Q: What surface does this nanobody cover on its target, a putative DNA-binding protein from Nocardioidaceae?

Target: MNNTRGPAVRLAELPAFDCWHLIESVEISRVAWNGPRGVSVVPVNHVVSDGALWFRTTPYSALALECRGQWVAAEVDSVDPTTRTGWSVVVRGVAELVDAEDVPEHLADFRVWPAGTRNVFVRVDPVEVTGRKLVAPHEG

Starting nanobody: QVQLVESGGGLVQAGGSLRLSCAASGFTYPIVVMAWYRQAPGKEREWVAAISRKSGETKYADSVKGRFTISRDNAKNTVYLQMNSLKPEDTAVYYCYVLSLADYWGQGTQVTVSA

A: It covers a helical face, including F17, D18, H21 and L22, and neighbouring strands carrying D80, T85, G86 and K133. Numbering runs sequentially along each chain, without an antibody scheme. All structures and binding outcomes here are computed, and none has experimental support.

Q: The first step is L99->Y in the binder's CDR3, where leucine packs against the target's D18 and L22. What happens?

A: It ranks far worse, with no reliable pose. The larger ring may be hard to accommodate in this design.

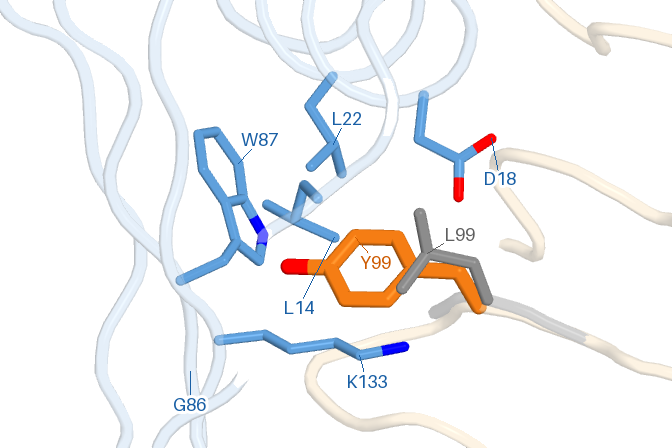
L99->Y overlaid on the parent's pose near target D18 and L22, with the old side chain gray, the new orange and target residues blue. In every panel, a dashed line is a polar contact in that particular model; the discussion ignores those that don't recur across predictions.

Q: What about I51->M, S52->N and E57->H in CDR2? I51 grazes target F17, S52 and E57 hydrogen-bond to target H21, and E57 also rests on F17.

A: The calculation strongly disfavors them and finds no convincing placement. Disturbing both partners of H21 could be responsible.

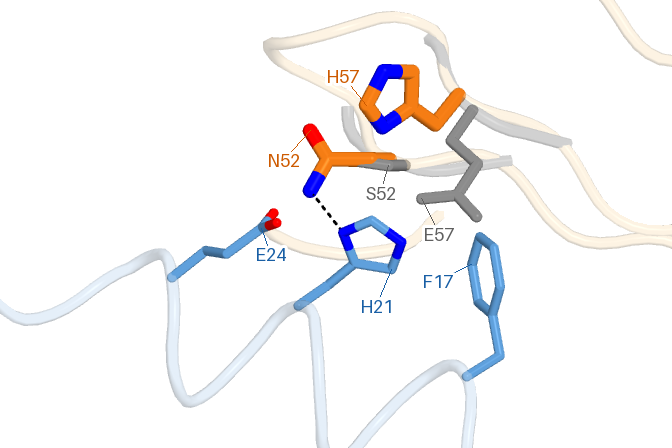
S52->N and E57->H near target F17 and H21.

Q: And I51->F alone, at that marginal contact with F17?

A: The ranking is about level, so the parent stays. The ring also only brushes F17, while binder V33 loses its packing on H21. Extra bulk seems to add little here.

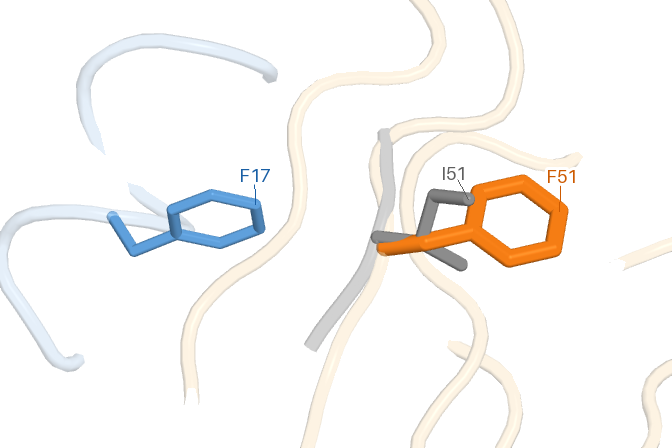
I51->F beside target F17.

Q: Next come Y29->N and V32->H in CDR1, with S52->H. Y29 hydrogen-bonds to target D80, V32 packs on H21, L22 and S25, and S52 bonds to H21.

A: These are expected to hurt greatly, and the pose becomes uncertain. Two histidines might crowd the helix, but no swap is isolated.

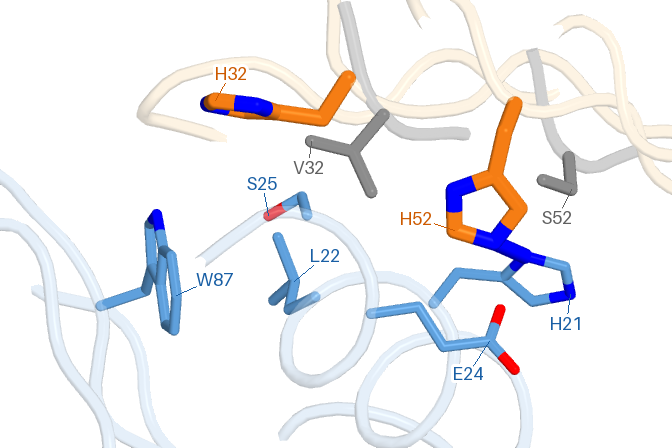
V32->H and S52->H near target H21, L22 and S25.

Q: Suppose S52->G removes the side chain that packs and bonds against H21?

A: That ranks better and becomes the parent. Glycine only skims F17 and H21, so contacts don't explain the gain. Perhaps the loop benefits from more room or backbone freedom.

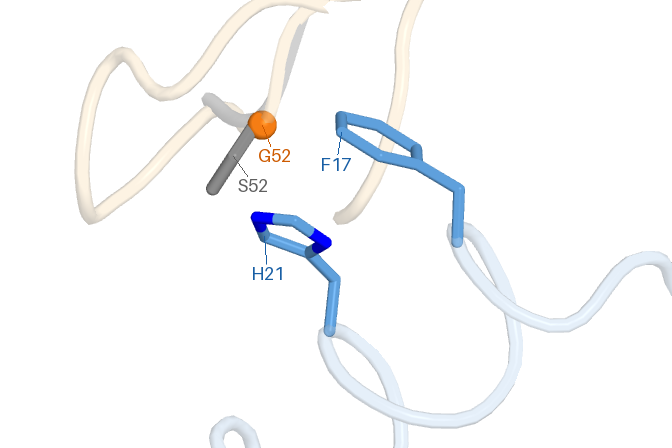
S52->G beside target F17 and H21.

Q: Now I51->V, R53->M and L101->N. I51 grazes F17, R53 has no consistent contact, and L101 in CDR3 lies against target S78, D80 and G86.

A: The calculation favors this step, and all three swaps carry forward. V51 and M53 remain peripheral, while N101 hydrogen-bonds to T85 and pairs backbone to backbone with G86. A polar residue plausibly suits this strand, though the credit can't be separated.

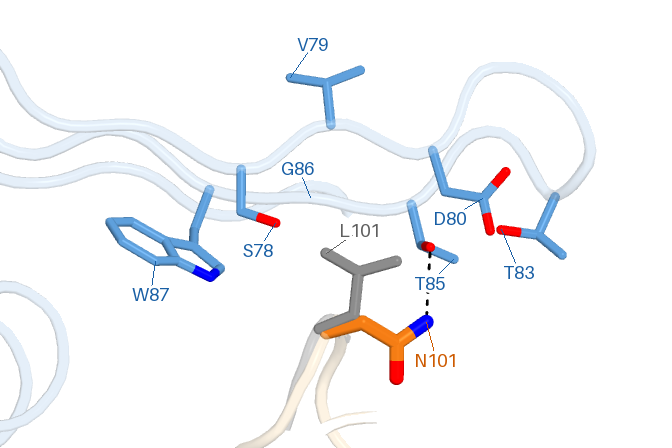
L101->N near target D80, T85 and G86.

Q: How do V32->Y, K54->Y and D103->I fare? V32 sits on H21, L22 and S25, K54 brushes target E24, and D103 forms a salt bridge with target K133.

A: They rank far worse. Y32 keeps L22 and S25 but loses H21, Y54 finds no steady partner, and I103 packs on L14 and K133. The binder's hydrogen bonds shift too: S55 replaces E57 at H21, and Y97 moves from K133 to D18. Losing the charge pair and displacing the helix contacts may both matter.

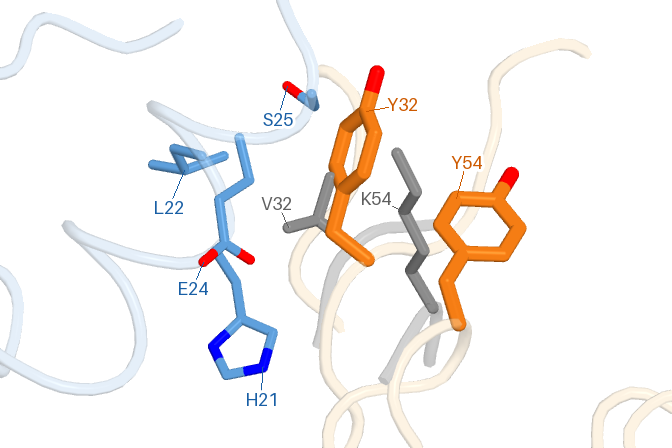
V32->Y and K54->Y near target H21, L22, E24 and S25.

Q: What does A102->L do, where alanine rests on target T85?

A: It is expected to hurt. Leucine still touches T85, but N101 loses its backbone bond to G86, suggesting that the bulk nudges CDR3 off the strand.

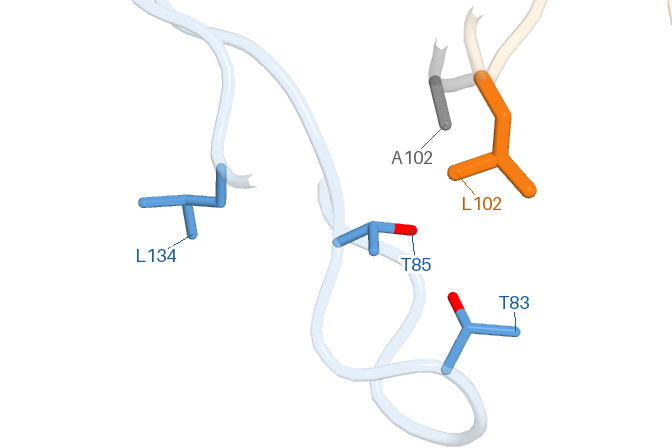
A102->L beside target T85.

Q: Take V51->I and G52->S, both reversions, with E57->S. V51 and G52 make only glancing contacts, whereas E57 packs on F17 and H21 and bonds to H21.

A: This is heavily disfavored. I51 stays marginal and S52 regains its bond to H21, but S57 hardly reaches either ring. Giving up both the favored glycine and glutamate's reach probably contributes.

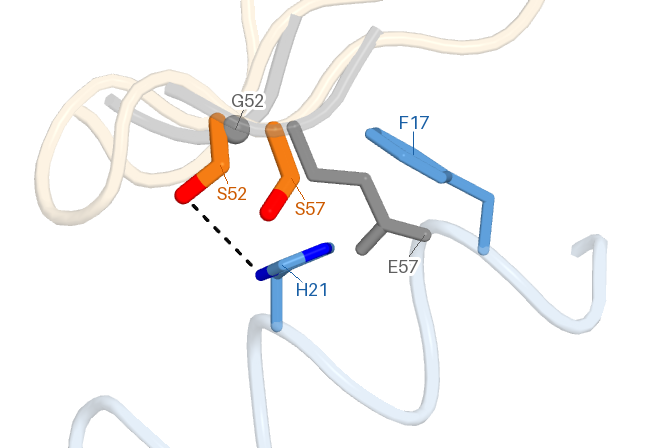
E57->S and G52->S near target F17 and H21.

Q: And K59->I, L99->N and D103->Q? K59 lies on F17, L99 on L14, D18 and L22, and D103 pairs with K133.

A: The design ranks far below the parent, without a dependable pose. A polar amide among leucines and the loss of a negative charge are both plausible costs.

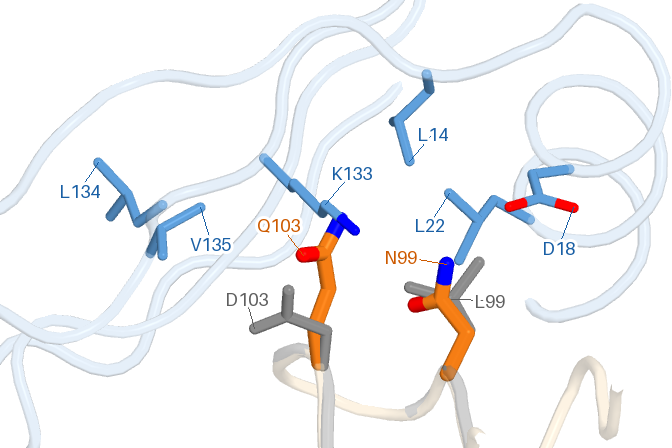
L99->N and D103->Q overlaid on the parent's pose near target L14, L22 and K133.

Q: Consider K54->M, L99->F and N101->Y. K54 skims E24, L99 meets L14, D18 and L22, and N101 bonds to T85 and G86.

A: They are expected to hurt badly, and no trustworthy complex emerges. Two new rings might overfill the space around CDR3, though the cause is unresolved.

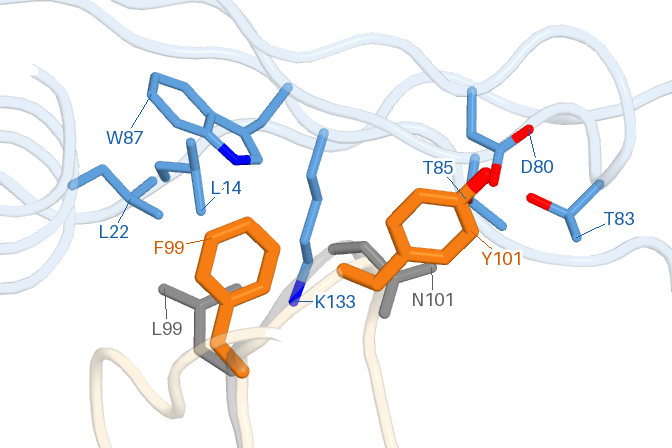
N101->Y and L99->F overlaid on the parent's pose near target L22, T85 and W87.

Q: What of V33->F, S55->T and N101->D? V33 packs on F17, D18 and H21, S55 grazes H21 and E24, and N101 holds the strand.

A: The calculation strongly disfavors the set and cannot place it confidently. Phenylalanine could collide with the helix, and aspartate could be repelled by target D80.

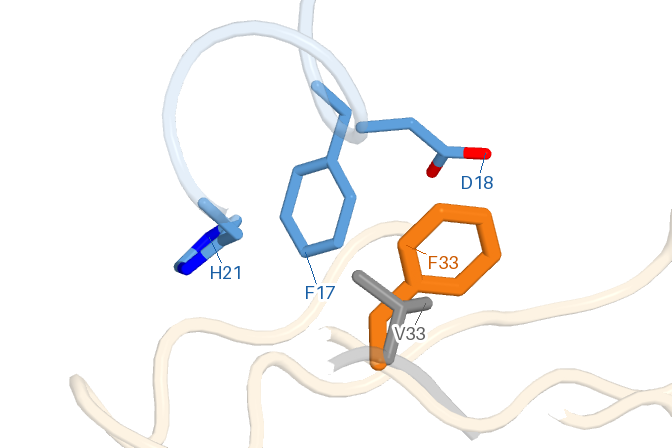
V33->F overlaid on the parent's pose near target F17, D18 and H21.

Q: Then V51->F, G52->V and Y97->K? V51 and G52 lightly touch the helix, and Y97 in CDR3 hydrogen-bonds to K133.

A: This ranks far worse, with the pose in doubt. F51 was tolerated earlier, so suspicion falls more on valine crowding H21 or lysine facing another lysine.

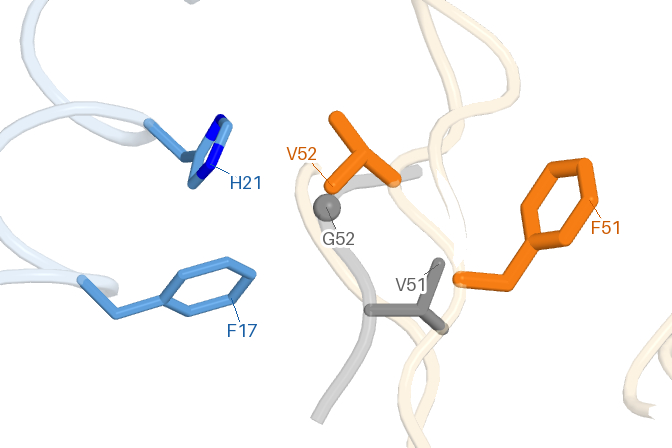
G52->V and V51->F near target F17 and H21.

Q: What if L99->Y is made on the present parent, where leucine contacts L14, D18 and L22?

A: It ranks about the same and isn't kept. Tyrosine packs on L22, W87 and K133 and hydrogen-bonds to the G86 backbone, while N101 gains bonds to S78 and W87. Since this swap was so costly at first, tolerance appears to depend on the intervening changes, possibly nearby N101.

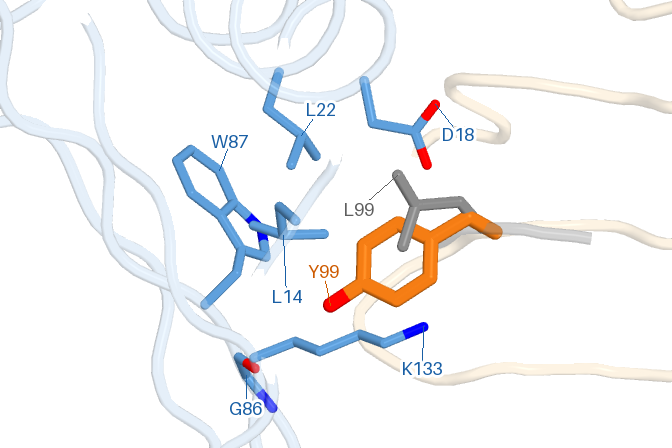
L99->Y near target L22, G86, W87 and K133.

Q: And K59->F, where the CDR2 lysine lies against F17?

A: It is disfavored. Phenylalanine also packs on F17, so the contacts leave the drop unexplained.

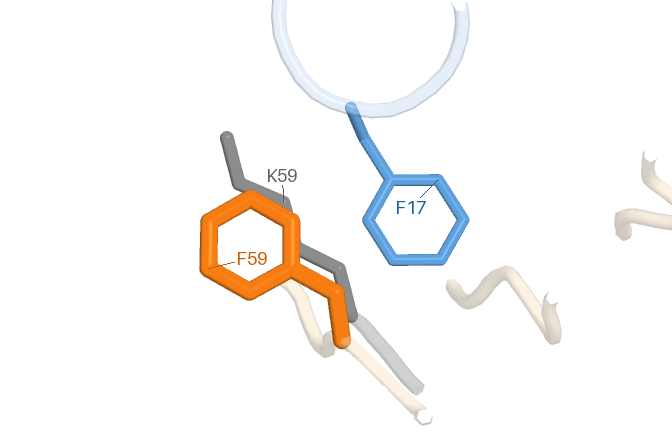
K59->F beside target F17.

Q: Which design ranks highest overall?

A: The one carrying I51->V, S52->G, R53->M and L101->N. It ranks far better than the start, with a moderately confident predicted interface.

Final nanobody: QVQLVESGGGLVQAGGSLRLSCAASGFTYPIVVMAWYRQAPGKEREWVAAVGMKSGETKYADSVKGRFTISRDNAKNTVYLQMNSLKPEDTAVYYCYVLSNADYWGQGTQVTVSA

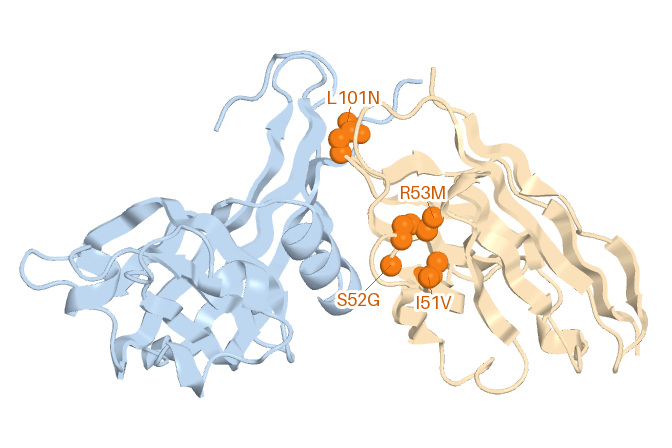
The final complex, with the target pale blue, the binder pale orange and side chains that differ from the start as orange spheres.

Q: What does this target want from a binder?

A: Against the helix, the predictions favor compact nonpolar side chains at binder V32, V33 and A50, glycine at 52, and E57 and K59 reaching over F17, with E57 bonding to H21. Leucine suits 99, although tyrosine is tolerated in the later background.

Along the strands, they favor polar partners: Y29 for D80, N101 for T85 and G86, and Y97 and D103 for K133, with a small residue at 102.

They argue against leucine at 102 and phenylalanine at 59. Bulk at 32, 33 or 52, shortening E57 and neutralizing D103 also look risky, though that evidence comes only from combined swaps.